Interviewer: The target is phosphoribosyl-ATP pyrophosphatase from Rhodobacterales: MKIDDLFQVVEDRAKSDPELSWTAQLLSQGSDKCAEKFGEEAIEIIIEAAKKNKAGLIREAADLLYHFVVMLHSNGVKLSDITDELESRKSKSGIEEKKSRIAQ

The starting nanobody, numbered sequentially along its chain, is: QVQLAESGGGLVQPGGSLRLSCSASGGFSRFHLVGWYRQAPGKQRELVASITNLEDPKTNYADSVKGRFTISRDNVEKRVYLEMNNLKPEDTAVYYCNAQRNIYEYWGQGTQVTVSS

Here is the predicted structure of the unmutated complex.
């Protein structure tokens, strides 16, 4: 499963009846609750990393990614907003490199 | 791998009671939403009852079973129950346990409930 697919699944589940979908129900509880659930999972993954438990770390990382996407969705943040931000940092670096070349 | 197993189905007279039980390999601690669905012959599967894994759990019931059915969780026994009282012939169906964790949804194999005289 790609990260794009996870965003799409969460977006689709957000449209579901909260009575039928946990994702829909969690989102209906508001962005503060979504962030709280993300924080809880972040603690779990830190514990697995400290234990040097690779299998446990992979499992908790999958759960963390889910809650990260849910939290972002609850705040109206799309994957494209994040990738655009990362790309803009790359473009600024490219602009600075081009300025250096022109000055030569 | 998560496996759900239902038990407690059977034949009962109208007005009778049954208690369904669902167990999960590894228990229910990681599931956020657990529920019971049913499917009568020739009908679509429908939600009967659900319960969340919150500090203050929230339950939901189909209108047709309100006041007669009760869903509960037992973390010590690692089971989810459906208490069915005042059963009616229209409650006859295969009953399925359902559990949701993150984006994943798991189903049991079902247990038959038959209400007839």
């Amino acid at each position: 499963m790609k990260i794009d697919d996870l965003f799409q699944v969460v977006e689709d589940r957000a449209k579901s009846d909260p009575e039928l979908s946990w994702t829909a129900q969690l989102l209906s509880q508001g962005s503060d609750k979504c962030a709280e659930k993300f924080g809880e999972e972040a603690i779990e993954i830190i514990i697995e990393a400290a234990k040097k438990n690779k299998a446990g770390l992979i499992r908790e990382a999958a759960d963390l990614l889910y809650h990260f996407v849910v939290m972002l969705h609850s705040n109206g943040v799309k994957l494209s907003d994040i990738t655009d931000e990362l790309e803009s940092r790359k473009s600024k670096s490219g602009i600075e490199e081009k300025k250096s070349r022109i000055a030569q | 791998q998560v496996q759900l197993a239902e038990s407690g189905g059977g034949l009962v007279q109208p007005g009778g009671s049954l208690r369904l039980s669902c167990s999960a390999s590894g228990g229910f601690s990681r599931f956020h939403l657990v529920g019971w669905y049913r499917q009568a012959p020739g009908k679509q599967r429908e939600l009967v009852a659900s319960i969340t894994n919150l500090e203050d759990p929230k339950t939901n019931y189909a209108d047709s079973v309100k006041g007669r059915f009760t869903i509960s969780r037992d973390n010590v026994e690692k089971r989810v129950y459906l208490e069915m009282n005042n059963l009616k012939p229209e409650d006859t169906a295969v009953y399925y346990c359902n559990a949701q964790r993150n984006i994943y949804e798991y189903w049991g194999q079902g247990t038959q409930v038959t209400v007839s005289s």

Designer: Every structure here, and every verdict on binding, is computed rather than measured.

Interviewer: Would you expect Y104D, in CDR3, to loosen the nanobody's hold?

Designer: No, it is predicted to tighten it. Tyr104 has no steady target contact, while Asp104 just grazes the target's Arg13. Attraction between opposite charges may help, though the contact is thin evidence. This mutant becomes the parent sequence, on which further mutations are made.

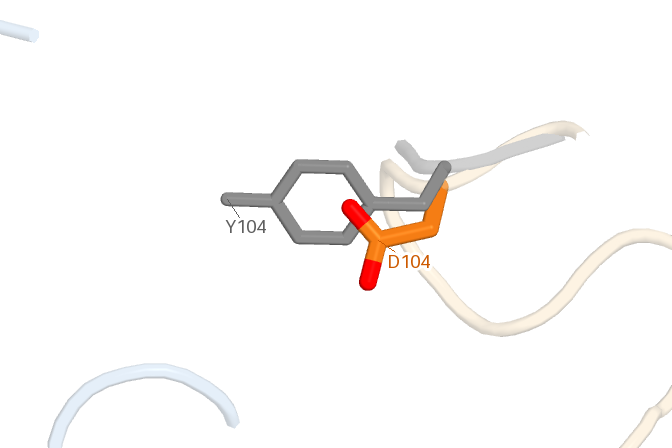
Y104D, with no target residue near enough to draw; close-ups show old side chains gray, new ones orange and target residues blue. The close-ups each come from a single predicted structure, whose polar contacts are dashed; the description keeps to bonds found in a majority of the models.

Interviewer: Could K58I, in CDR2, boost binding?

Designer: No, predicted binding stays about level. Lys58 has no stable partner, and isoleucine only brushes the target's Gln25. The parent sequence keeps lysine.

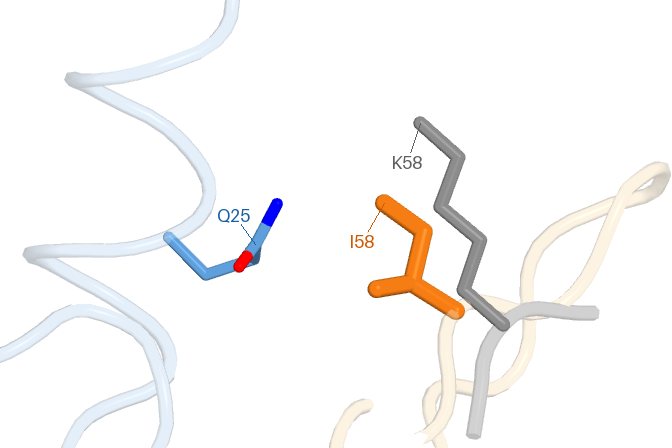
K58I beside target Gln25.

Interviewer: Is the mutant with H32V and L33H in CDR1, plus Q100S in CDR3, worse than the parent sequence?

Designer: Yes, it is predicted to be far worse, and cannot be placed reliably on the target. His32 and Leu33 rest against the target's Trp22, while Gln100 hydrogen-bonds to the target backbone at Leu20 and Trp22. Serine may be too short to do that, but no single mutation can be blamed.

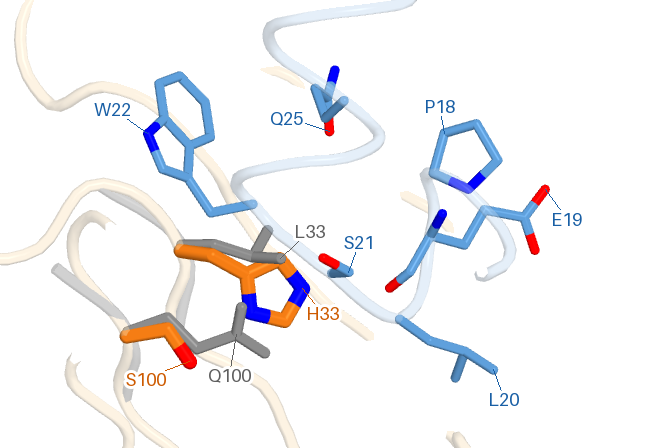
L33H and Q100S laid onto the earlier pose, near target Leu20, Ser21 and Trp22.

Interviewer: Would L33M alone weaken the hold?

Designer: No, the modelled hold is essentially unchanged. The flexible methionine keeps target Trp22 and also reaches Leu20 and Ser21, and the binder's Thr52 now meets Trp22 too. The extra contact brings no clear benefit, so leucine stays.

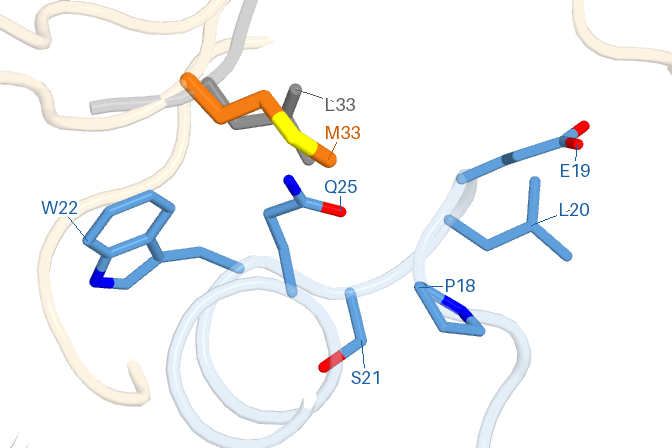
L33M with target Leu20, Ser21 and Trp22.

Interviewer: Could I103G, in CDR3, improve affinity?

Designer: No, it is expected to reduce it. Ile103 lies against the target's Met1, Val9 and Tyr66, and its backbone hydrogen-bonds to Arg13. The mutant has no dependable pose. Glycine presumably gives up that hydrophobic packing and makes the loop floppier.

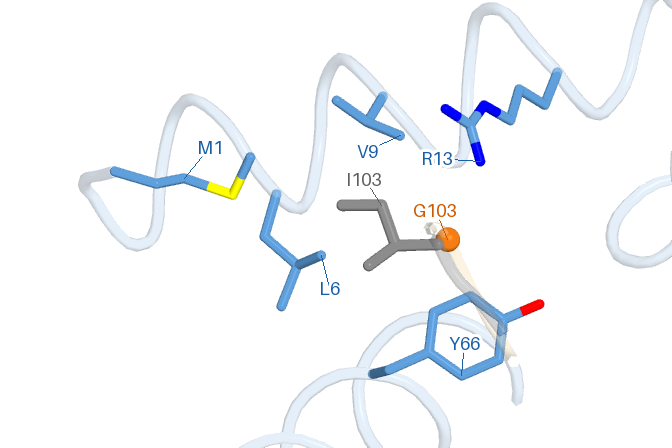
I103G among target Met1, Val9, Arg13 and Tyr66.

Interviewer: Does combining L33T, Q100L and N102Y make a poorer binder?

Designer: Yes, far poorer in the prediction, with no trustworthy pose. In the parent sequence, Asn102 of CDR3 hydrogen-bonds to target Asp63 and His67 and leans on Tyr66. Tyrosine may be too bulky there, Leu100 cannot make glutamine's side-chain hydrogen bonds, and Thr33 offers target Trp22 less nonpolar surface. Any of these could contribute.

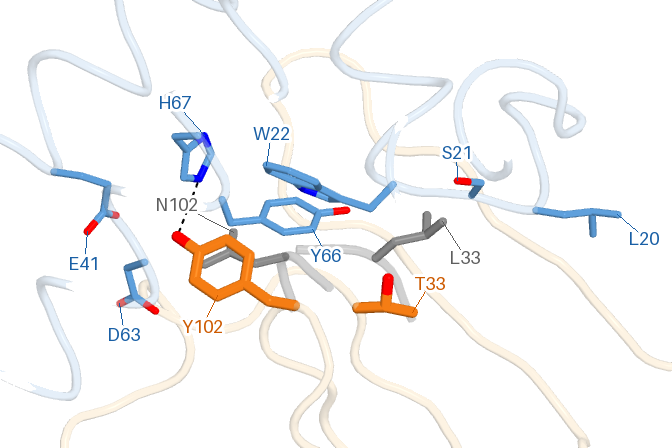
N102Y and L33T with target Trp22, Asp63, Tyr66 and His67.

Interviewer: Would you expect N102P to loosen the grip?

Designer: Yes, the computed grip loosens. Proline sits against target Tyr66 and His67 but lacks asparagine's hydrogen bonds. The pose shifts, and although the binder's His32 gains a hydrogen bond to target Lys37, its Arg101 loses a salt bridge to target Asp63. Some framework packing goes too.

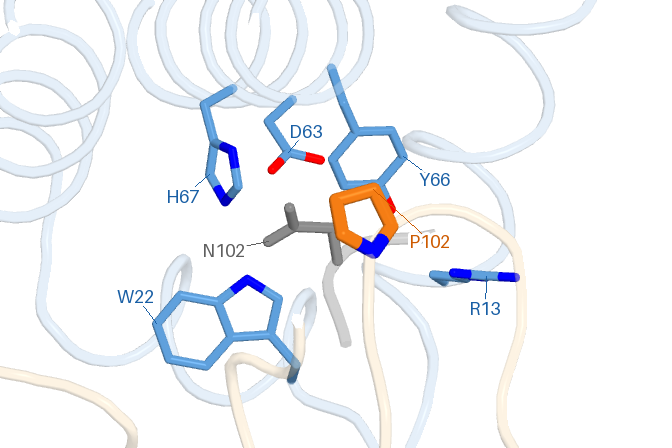
N102P near target Asp63, Tyr66 and His67.

Interviewer: Could F31D in CDR1, L54F in CDR2 and N102A together strengthen binding?

Designer: Yes, the predicted gain is large. Phe31 has no steady contact, whereas Asp31 makes a backbone hydrogen bond to target Trp22. Leu54 only skims the target, but the broader phenylalanine ring covers its Trp22, Gln25, Leu26, Gln29 and Lys37. Ala102 trades asparagine's hydrogen bonds for a backbone bond to target Arg13 and nestles against Trp22 and Tyr66. The binder's Glu55 also gains a salt bridge to target Lys33. The credit cannot be divided, and all three mutations enter the parent sequence.

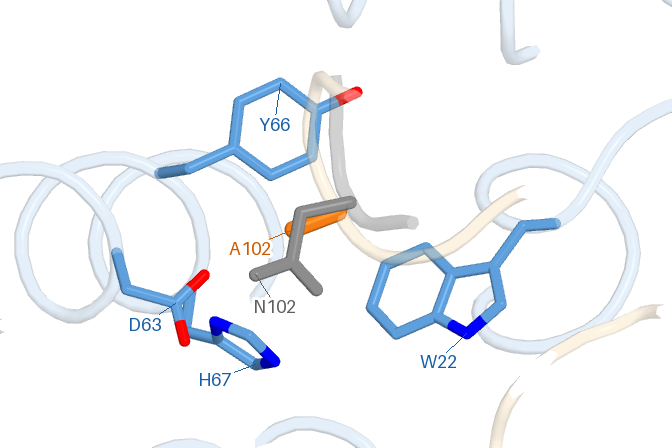
N102A with target Trp22, Asp63, Tyr66 and His67.

Interviewer: Is the CDR3 mutant E105N worse than this new parent sequence?

Designer: No, they are predicted to be comparable. Neither side chain engages the target steadily, so the charge seems to matter little. Glu105 stays.

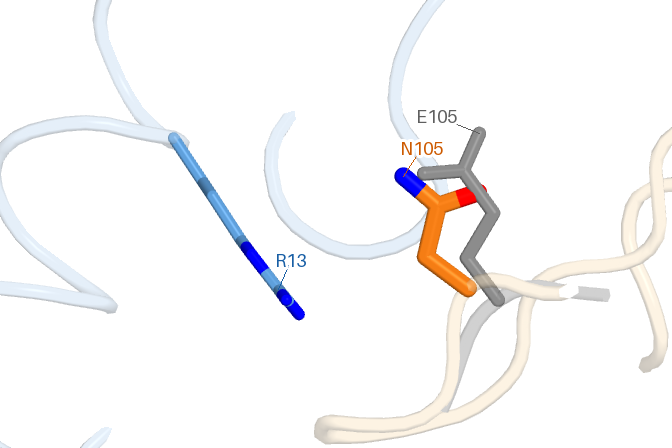
E105N with target Arg13.

Interviewer: Would K58I loosen the hold in this background?

Designer: Yes, here the modelled hold weakens. Lysine hardly reaches target Gln25, while isoleucine presses on Gln25 and Gln29. Despite some gains in CDR1, the binder's Asp31 loses its backbone bond, and Phe54 leaves target Gln25 and Lys37. Ile58 may compete with Phe54, which would explain why it is harmless alongside Leu54.

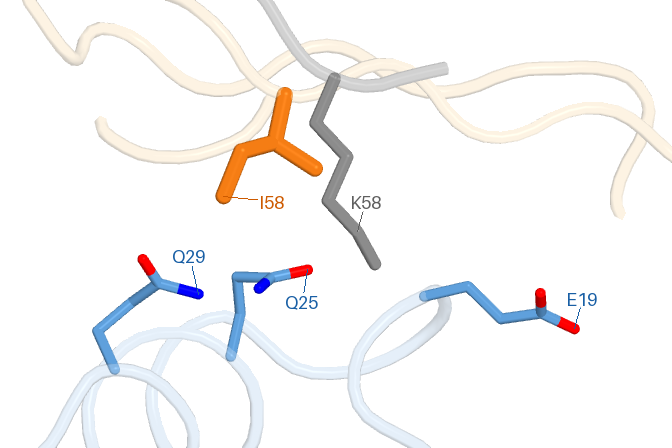
K58I with target Glu19, Gln25 and Gln29.

Interviewer: Could K58I raise affinity when joined by H32A and L33M?

Designer: No, computed affinity stays about level. Ala32 touches target Trp22, which His32 no longer holds steadily, Met33 adds target Gln25, and Ile58 again meets Gln25 and Gln29. On the binder, Arg30 gains salt bridges, but Glu55 loses its own and Asp31 loses its backbone bond. Gains and losses appear to cancel, and the parent sequence stands.

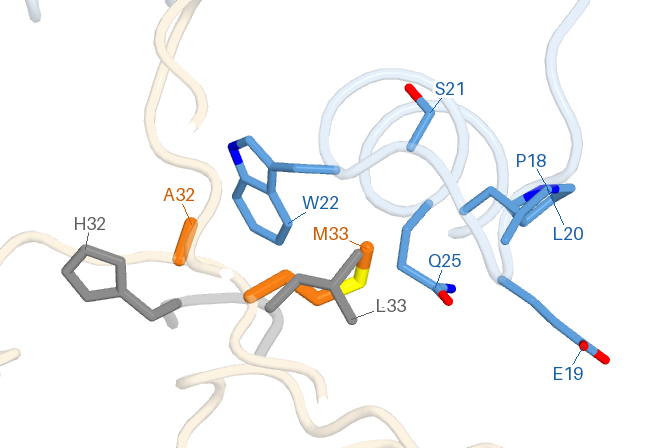
L33M and H32A near target Ser21, Trp22 and Gln25.

Interviewer: Is the mutant carrying S50E in CDR2, F54I and A102V a weaker binder?

Designer: Yes, it is predicted to be much weaker, with no convincing pose. Ser50 lies at the edge of target Glu19, so glutamate could be repelled. Isoleucine lacks Phe54's flat ring, and valine may crowd Ala102's spot by target Trp22 and Tyr66. These effects cannot be separated.

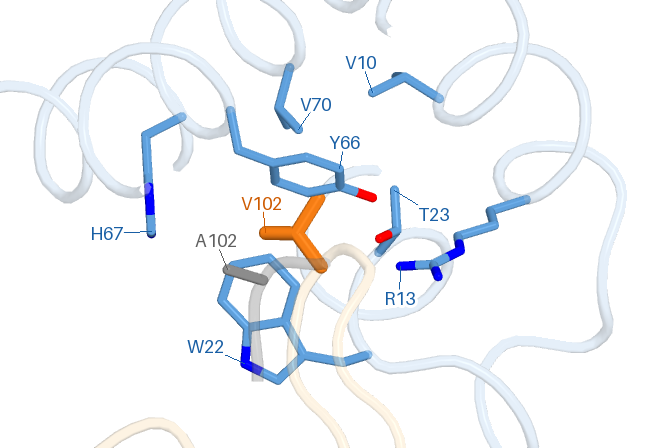
A102V laid onto the earlier pose, among target Arg13, Trp22 and Tyr66.

Interviewer: Would you expect D56T, in CDR2, to slacken the hold?

Designer: No, the predicted hold is much the same. Neither aspartate nor threonine makes lasting contact with the target, and Asp56 is kept.

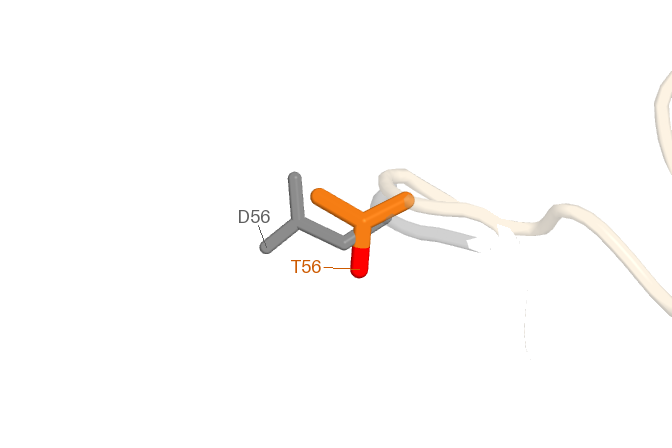
D56T, with no target residue close enough to show.

Interviewer: Could D31E, A102G and D104W boost binding?

Designer: No, predicted binding falls sharply. Glu31 keeps the backbone bond and adds a salt bridge to target Lys37, but approaches the like-charged Glu40. Gly102 keeps its bond to target Arg13 while losing alanine's packing against Trp22 and Tyr66. Trp104 hydrogen-bonds to target Asp63 in place of aspartate's faint contact with Arg13. Meanwhile Phe54 slips off target Leu26 and Lys37. Taken together, the new polar contacts seem not to repay the lost packing.

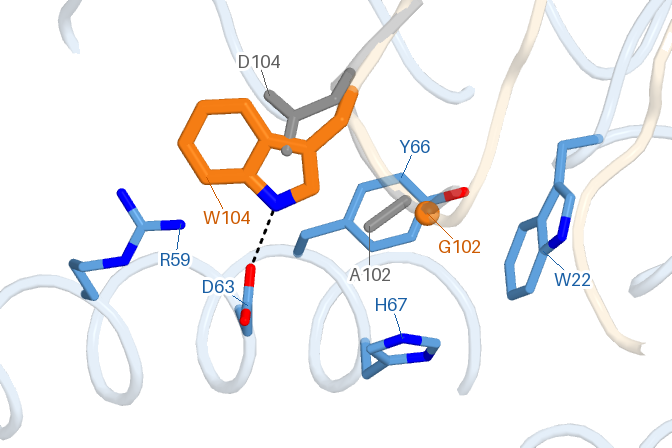
A102G and D104W with target Trp22, Asp63 and Tyr66.

Interviewer: Is T52V, in CDR2, worse than the parent sequence?

Designer: Yes, it is computed to be worse. Both side chains touch target Gln25, and the only new feature is the binder's Asp31 nearing target Glu40, a like charge. Valine has almost the same shape, so threonine's hydroxyl may matter, but the contacts do not show how.

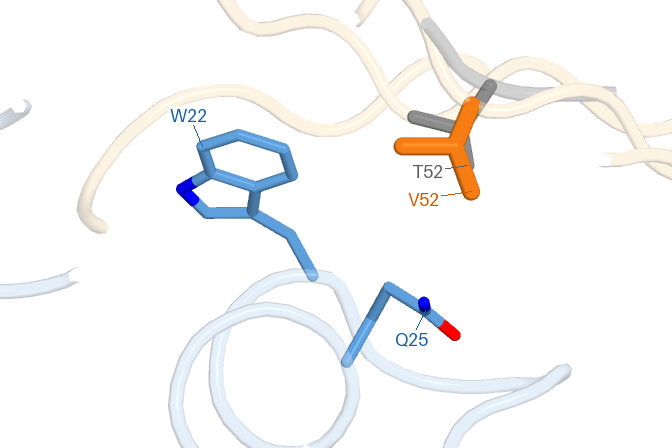
T52V beside target Trp22 and Gln25.

Interviewer: Would T52I and K58R, with R101P in CDR3, loosen the hold?

Designer: Yes, the predicted hold loosens greatly. Ile52 adds contact with target Trp22, and Arg58 hydrogen-bonds to target Gln29. However, Arg101 lies against Trp22 and forms salt bridges with target Glu41 and Asp63, and proline keeps none of this. The binder also loses Asp31's backbone bond and part of Phe54's packing. Removing Arg101 is a plausible cause, though that mutation is not isolated.

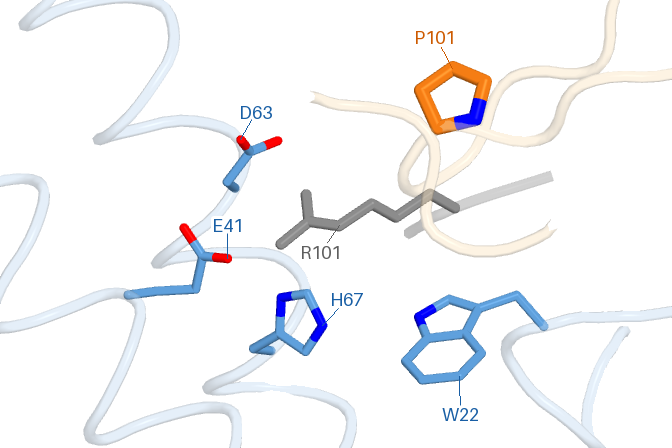
R101P with target Trp22, Glu41 and Asp63.

Interviewer: Which design comes out best overall?

Designer: The one carrying F31D, L54F, N102A and Y104D, predicted to bind far better than the start, with a confidently modelled interface: QVQLAESGGGLVQPGGSLRLSCSASGGFSRDHLVGWYRQAPGKQRELVASITNFEDPKTNYADSVKGRFTISRDNVEKRVYLEMNNLKPEDTAVYYCNAQRAIDEYWGQGTQVTVSS

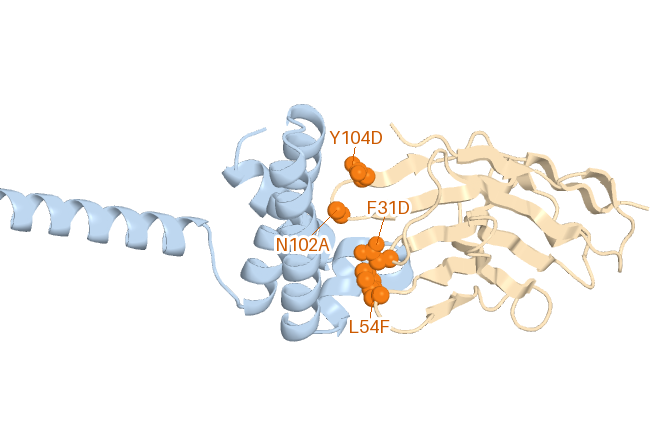
The final complex, with the target pale blue, the binder pale orange and side chains that differ from the start as orange spheres.

Interviewer: So what does this target want from a binder?

Designer: The predictions favor surrounding its Trp22, with packing from the binder's Leu33, Phe54, Arg101 and Ala102, and hydrogen bonds from Gln100 and the Asp31 backbone. They point to leucine or methionine at 33, threonine at 52, an aromatic ring at 54, a small side chain at 102 and a hydrophobic one at 103. Charges are best matched: Arg101 to target Glu41 and Asp63, Glu55 to target Lys33, and perhaps Asp104 to target Arg13. Framework Tyr37, Leu47 and Asn60 cover the target's Glu19 and Leu20.

They disfavor glycine at 103, proline at 102, valine at 52, and Ile58 added alone to the final design. Replacing Gln100 or Arg101, or putting glycine, valine or tyrosine at 102, also looks risky, though that evidence, like the case for Asp31, Phe54 and Ala102, comes only from combined mutations.